User: The target is a bacterial DUF5615 family PIN-like protein: MGDDFPDTAIWQYAQQHNLTIVSKDADFSDRIMLTEPPPRVIQLRIGNMRMRDLFAFLHRVWPQIIIHSANHKLTIVRESLIECIA
The starting antibody Fv, numbered sequentially along each chain (H: heavy, L: light; target residues unprefixed), is: VH: QVHLVQSGSELKKPGASVKVSCKASGYTDTNYYIKWVRQAPGQGLEWMGWIGSYENRLAYAQGFTGRFVFSLDTSVDTAFLEISSLKTEDTGIYYCATSLYERTNPSDDRYEIVDVWGRGTLVTVSS VL: QSVLTQPPSASGTPGQSVNISCSGSSSYIGLGNVYWYQQLPGTAPKLLIYRDNQRPSGVPDRFSGSKSDTSASLAISGLRSEDEADYYCATVDFNLNAFLFGGGTKLTVL

Reply: All structures and outcomes here are computed, not measured.

User: What happens with alanine in place of H:Asn31, serine in place of H:Arg57, histidine in place of H:Tyr101 and tryptophan in place of L:Tyr35?

Reply: Originally, H:Asn31 hydrogen-bonds to Cys84, H:Arg57 pairs with Asp30, H:Tyr101 rests against Glu36 and Pro37, and L:Tyr35 bonds to Thr35 and Glu36. Predicted affinity rises, and all four are kept. The salt bridge goes, but alanine retains a backbone bond to Cys84, histidine reaches Lys73 and bonds to Ala86's backbone, and tryptophan covers Thr35 and Glu36. These rings may fit better, though no substitution is isolated.

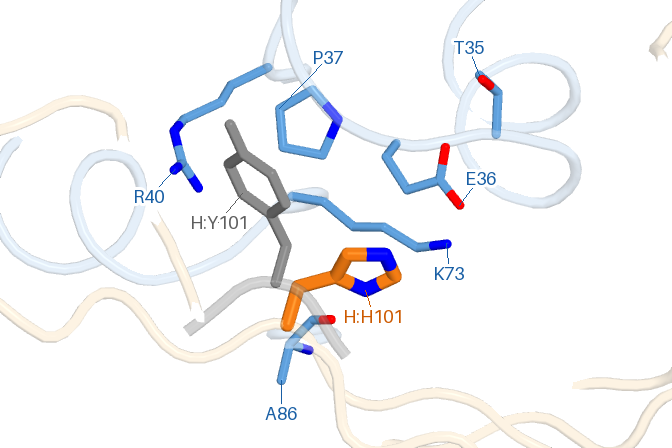
Histidine in place of H:Tyr101 near Glu36, Lys73 and Ala86, with the old side chain gray, the new orange and target residues blue. The close-ups each come from a single predicted structure, whose polar contacts are dashed; the text counts only contacts that most of the models share.

User: What about aspartate in place of H:His101 and tyrosine in place of L:Phe94?

Reply: The histidine, in CDR-H3, touches Glu36, Lys73 and Ala86; the phenylalanine, in CDR-L3, touches Trp11, Arg31 and Thr35. The pair is computed to be unfavorable. The antibody docks differently, with aspartate against Arg45 and tyrosine near Phe57 and Ile82. Repulsion from Glu36 may disfavor the earlier arrangement.

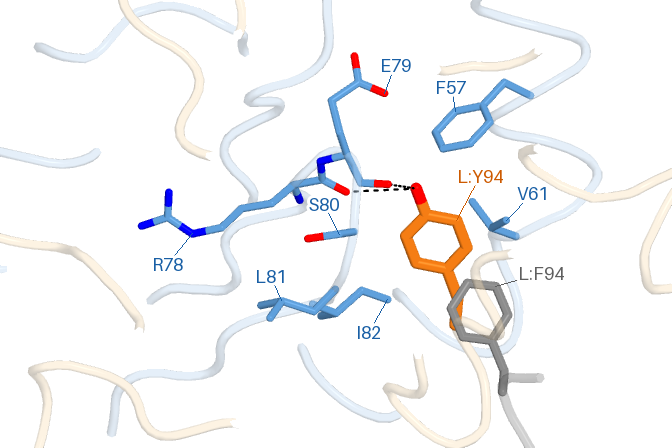
Tyrosine in place of L:Phe94 near Phe57, Val61 and Ile82, with the old binder overlaid on the new pose.

User: And lysine in place of H:Tyr32, proline in place of H:Leu100 and phenylalanine in place of H:Tyr111?

Reply: The first two graze Ile85 and Ala86, respectively, while H:Tyr111 lies against Glu36 and bonds to Pro37's backbone. Predicted affinity falls sharply, and no reliable complex emerges. Proline may distort CDR-H3, and phenylalanine lacks tyrosine's bonding hydroxyl.

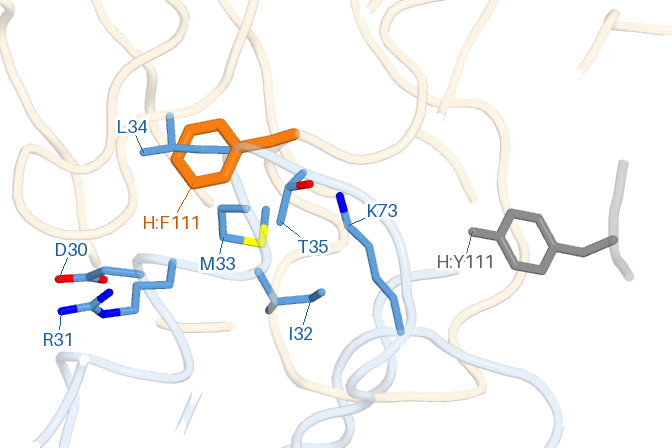
Phenylalanine in place of H:Tyr111, overlaid on the earlier pose, with Met33, Leu34 and Thr35.

User: How about glutamine in place of both L:Trp35 and L:Phe99, with proline in place of L:Phe94?

Reply: L:Trp35 covers Thr35 and Glu36, L:Phe99 brushes Leu34, and L:Phe94 meets Trp11 and Arg31. This variant is predicted to be strongly deleterious. Its placement is uncertain; removing three aromatic rings probably sacrifices too much packing.

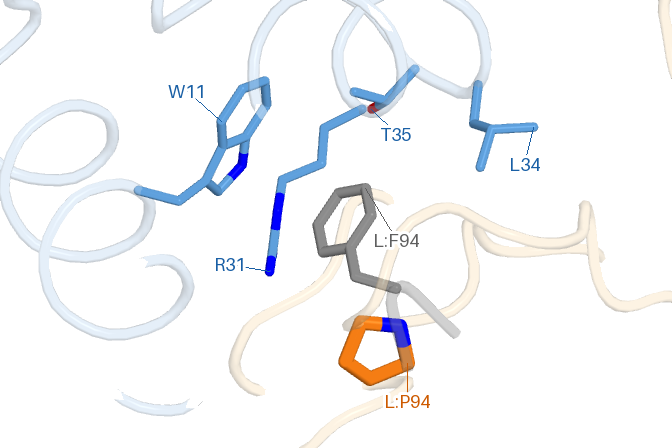
Proline in place of L:Phe94, overlaid on the earlier pose near Trp11 and Arg31.

User: What of arginine in place of both H:Thr30 and H:Ser99, leucine in place of H:Tyr33 and asparagine in place of H:Asp109?

Reply: H:Thr30 and H:Ser99 skim Cys84 and Ala86, respectively. H:Tyr33 contacts Met33 and Ile85 and bonds to Lys73, while H:Asp109 bonds to Asn18. Predicted affinity falls. H:Arg30 reaches His72 and H:Arg99 forms a salt bridge with Glu36, but leucine retains only Met33 and asparagine loses Asn18. Those losses seem to outweigh the gains.

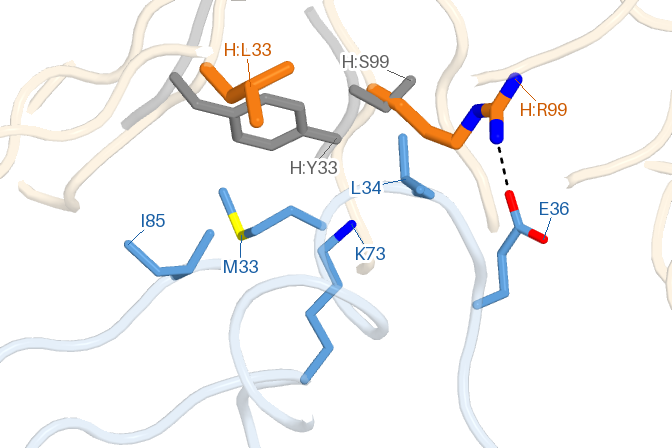
Leucine in place of H:Tyr33 and arginine in place of H:Ser99, near Met33, Glu36 and Lys73.

User: Suppose we put threonine in place of H:Ser99, leucine in place of H:Tyr111 and phenylalanine in place of L:Asn97?

Reply: H:Ser99 lightly touches Ala86, H:Tyr111 bonds to Pro37, and L:Asn97 borders Asp30 and Leu34. The combination is computed to be highly unfavorable, with no dependable docking. Leucine cannot supply the hydroxyl bond, and the larger residues may crowd their neighbors.

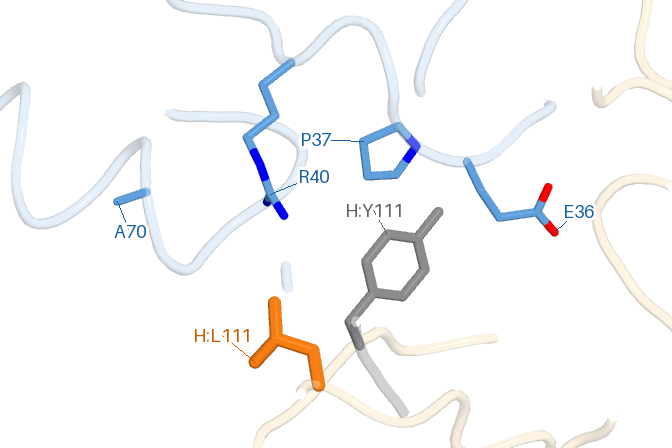
Leucine in place of H:Tyr111, overlaid on the earlier pose near Glu36 and Pro37.

User: What about methionine in place of H:Tyr54 and valine in place of H:Ile113?

Reply: H:Tyr54, in CDR-H2, leans on Arg45, Ile76 and Ile85; H:Ile113 touches Glu36. The pair is predicted to be beneficial, and both join the best design so far. Methionine lies across Ile76, Glu83 and Ile85, and valine still meets Glu36. A flexible, nonpolar chain may suit these strand residues better than a rigid ring. A close approach between the positive H:Arg103 and Arg40 also disappears.

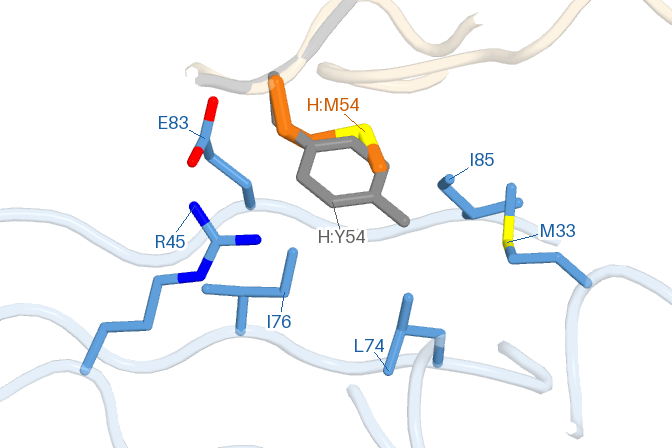
Methionine in place of H:Tyr54 near Ile76, Glu83 and Ile85.

User: And leucine in place of H:Tyr33, glutamine in place of H:Arg103, threonine in place of L:Phe94 and arginine in place of L:Ala98?

Reply: H:Tyr33 bonds to Lys73, H:Arg103 bonds to Asn71, L:Phe94 sits against Trp11 and Arg31, and L:Ala98 grazes Leu34. Predicted affinity falls steeply, leaving the binding mode unresolved. Losing two well-packed rings is a plausible cause.

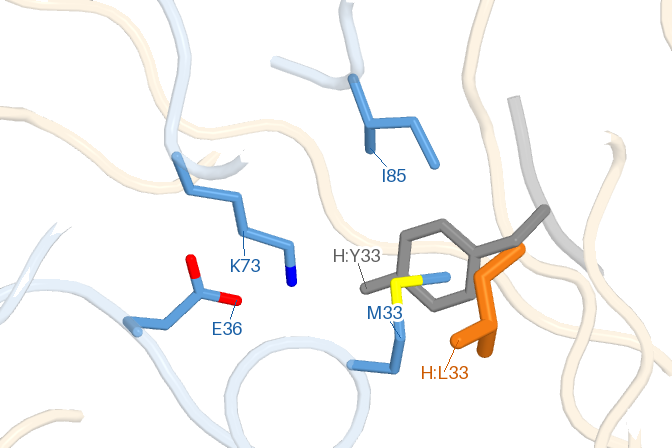
Leucine in place of H:Tyr33, overlaid on the earlier pose near Met33, Lys73 and Ile85.

User: How do phenylalanine in place of H:Trp50 and tryptophan in place of H:Ser99 fare?

Reply: H:Trp50 presses on Met33, and H:Ser99 just reaches Ala86. Together the substitutions are predicted to be severely deleterious. No trustworthy complex forms, perhaps because phenylalanine covers Met33 less well or tryptophan overfills serine's space.

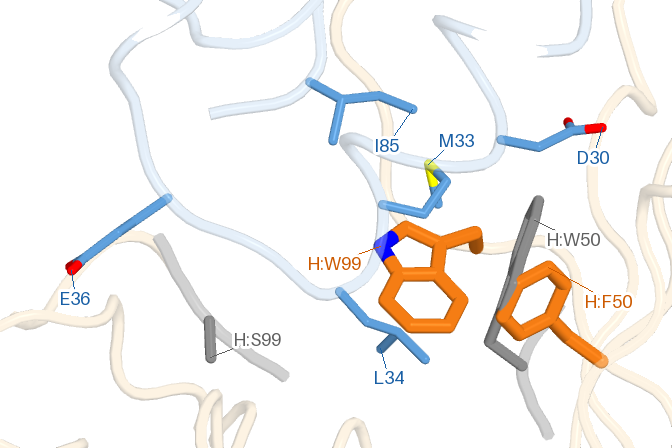
Phenylalanine in place of H:Trp50 and tryptophan in place of H:Ser99, near Met33, Leu34 and Glu36.

User: What about phenylalanine in place of H:Tyr33, threonine in place of H:Ser99, isoleucine in place of H:Tyr111 and leucine in place of L:Arg51?

Reply: H:Tyr33 bonds to Lys73. The others make only light contact here: H:Ser99 with Ala86, H:Tyr111 with Arg40, and L:Arg51 with Glu36 through Pro38. Predicted affinity falls a long way. Phenylalanine preserves the packing but loses the Lys73 bond, leucine meets Glu36, and the other two remain peripheral. The missing hydroxyl may matter, though the contacts hardly explain so large a drop.

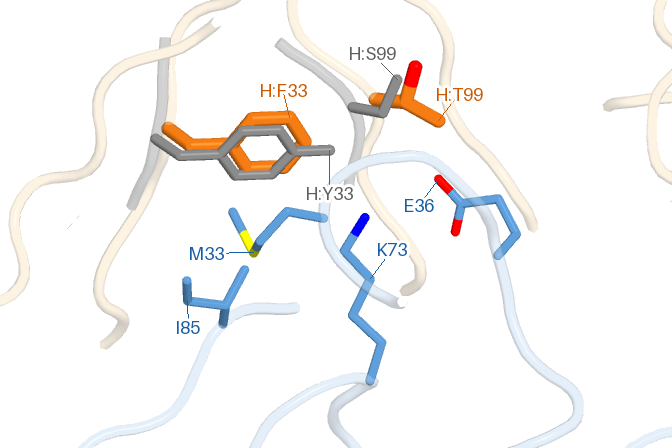
Phenylalanine in place of H:Tyr33 and threonine in place of H:Ser99, near Met33, Glu36 and Lys73.

User: And arginine in place of H:Tyr111 with tyrosine in place of L:Phe94?

Reply: H:Tyr111 brushes Arg40, while L:Phe94 contacts Trp11, Arg31 and Thr35. This variant is computed to be very unfavorable. Arginine gains a hydrogen bond to Asn71, and tyrosine gains one to Trp11 but loses Thr35. The arginine also sits close to Arg40, so repulsion may outweigh both bonds.

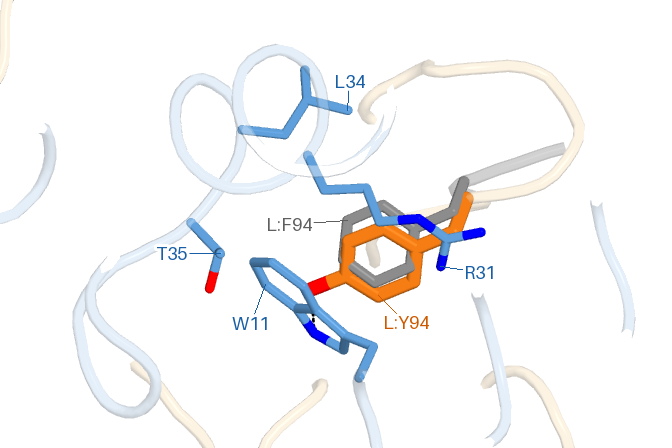
Tyrosine in place of L:Phe94 near Trp11, Arg31 and Thr35.

User: What happens with serine in place of both H:Glu55 and L:Gly32, and tyrosine in place of H:Arg103?

Reply: H:Glu55 bonds through its backbone to Arg45, L:Gly32 has no stable contact, and H:Arg103 bonds to Asn71. Predicted affinity rises, so all three carry forward. H:Ser55 adds a bond to Arg78, L:Ser32 stays clear of the target, and tyrosine nestles against Arg40, Asn71 and His72. H:Pro106 also gains a backbone bond to Arg40. A neutral ring probably suits this positive patch, though the credit cannot be divided.

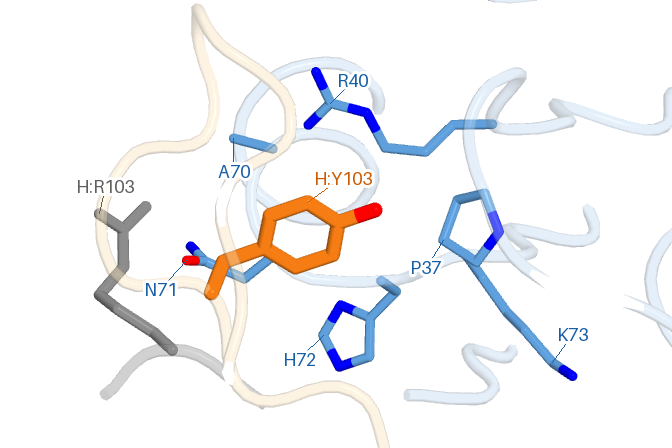
Tyrosine in place of H:Arg103 near Arg40, Asn71 and His72.

User: How about lysine in place of L:Val92 and leucine in place of L:Phe94?

Reply: L:Val92 rests on Leu34, and L:Phe94 on Trp11, Arg31 and Thr35. The pair is predicted to be strongly deleterious, without a credible bound arrangement. Lysine likely brings charge into a hydrophobic contact, while leucine lacks the flat aromatic face.

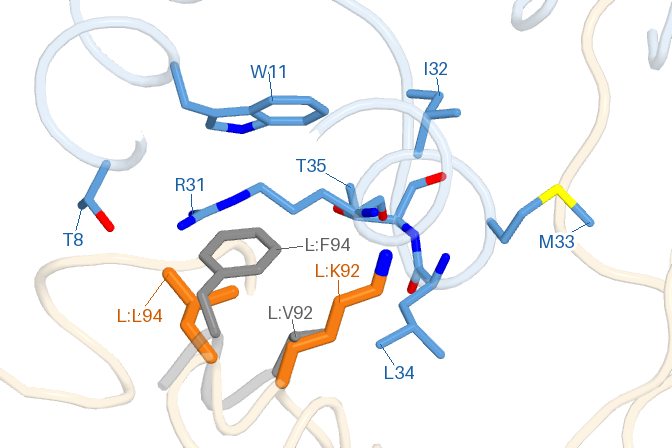
Lysine in place of L:Val92 and leucine in place of L:Phe94, overlaid on the earlier pose near Trp11, Arg31 and Leu34.

User: What of leucine in place of H:Thr30, isoleucine in place of H:Val113, proline in place of L:Leu31 and arginine in place of L:Asn33?

Reply: H:Thr30 bonds to Cys84's backbone, and L:Asn33 to Gln15 and Thr35. H:Val113 skims Glu36, and L:Leu31 skims Thr8 and Gln12. Predicted affinity falls drastically, and the docking is uncertain. Replacing two small hydrogen-bonding residues may be responsible, or proline may reshape CDR-L1.

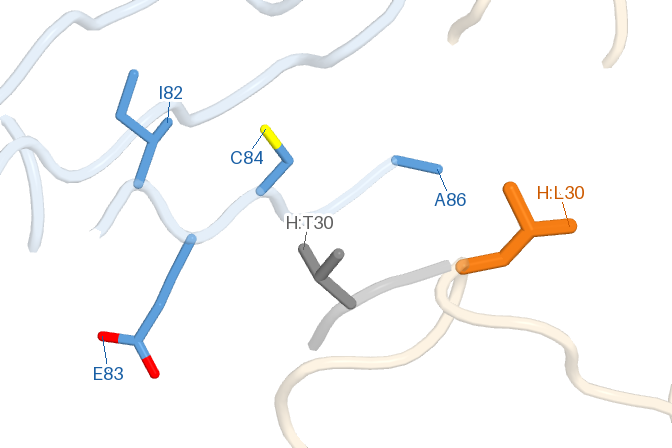
Leucine in place of H:Thr30, overlaid on the earlier pose near Glu83 and Cys84.

User: And glutamine in place of H:His101 with tyrosine in place of L:Asn95?

Reply: H:His101 bonds to Glu36 and Ala86 and touches Pro37 and Lys73; L:Asn95 grazes Gly2 and Asp4. The variant is computed to be unfavorable. Glutamine keeps the Glu36 bond but loses Lys73 and the Ala86 bond, while tyrosine only brushes Thr8. H:Tyr103 and H:Pro106 also shed contacts, suggesting that histidine helps position CDR-H3.

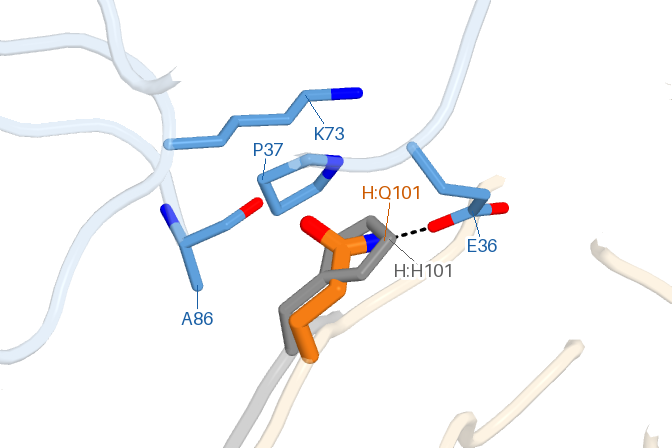
Glutamine in place of H:His101 near Glu36, Lys73 and Ala86.

User: Which design is best overall?

Reply: The variant that introduced H:Tyr103, which carries nine substitutions and is predicted to bind far better than the start: VH: QVHLVQSGSELKKPGASVKVSCKASGYTDTAYYIKWVRQAPGQGLEWMGWIGSMSNSLAYAQGFTGRFVFSLDTSVDTAFLEISSLKTEDTGIYYCATSLHEYTNPSDDRYEVVDVWGRGTLVTVSS VL: QSVLTQPPSASGTPGQSVNISCSGSSSYIGLSNVWWYQQLPGTAPKLLIYRDNQRPSGVPDRFSGSKSDTSASLAISGLRSEDEADYYCATVDFNLNAFLFGGGTKLTVL

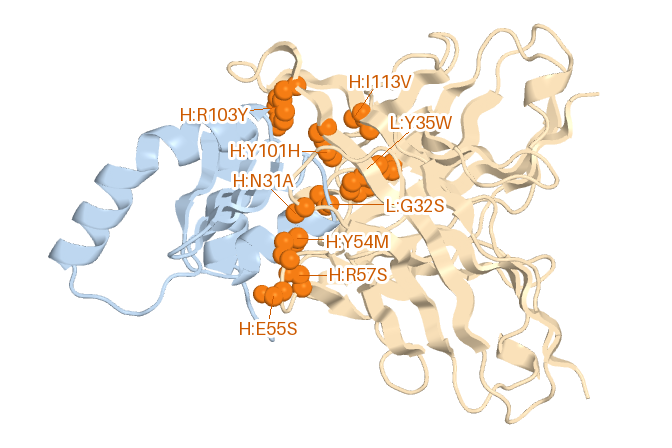
The final complex, with the target pale blue, the binder pale orange and side chains differing from the start as orange spheres.

User: What does this target want from a binder?

Reply: The predictions favor rings and hydrophobic side chains around Met33 through Pro37: H:Trp50 on Met33, L:Val92 on Leu34, L:Trp35 on Thr35 and Glu36, and H:Tyr111 on Pro37. They favor rings that can hydrogen-bond near Lys73, as H:Tyr33 and H:His101 do, with L:Phe94 against Trp11 and Arg31, flexible H:Met54 over Ile76 and Ile85, and neutral H:Tyr103 beside Arg40. Small polar residues supply bonds: H:Thr30 to Cys84, H:Ser55 to Arg78, and L:Asn33 to Gln15 and Thr35.

They disfavor enlarging H:Ser99, adding positive charge near Arg40 or Leu34, adding an acid near Glu36, putting new prolines in the loops, and replacing H:Tyr33, H:Tyr111 or L:Phe94. Every variant combines substitutions, so each single-position preference remains an inference.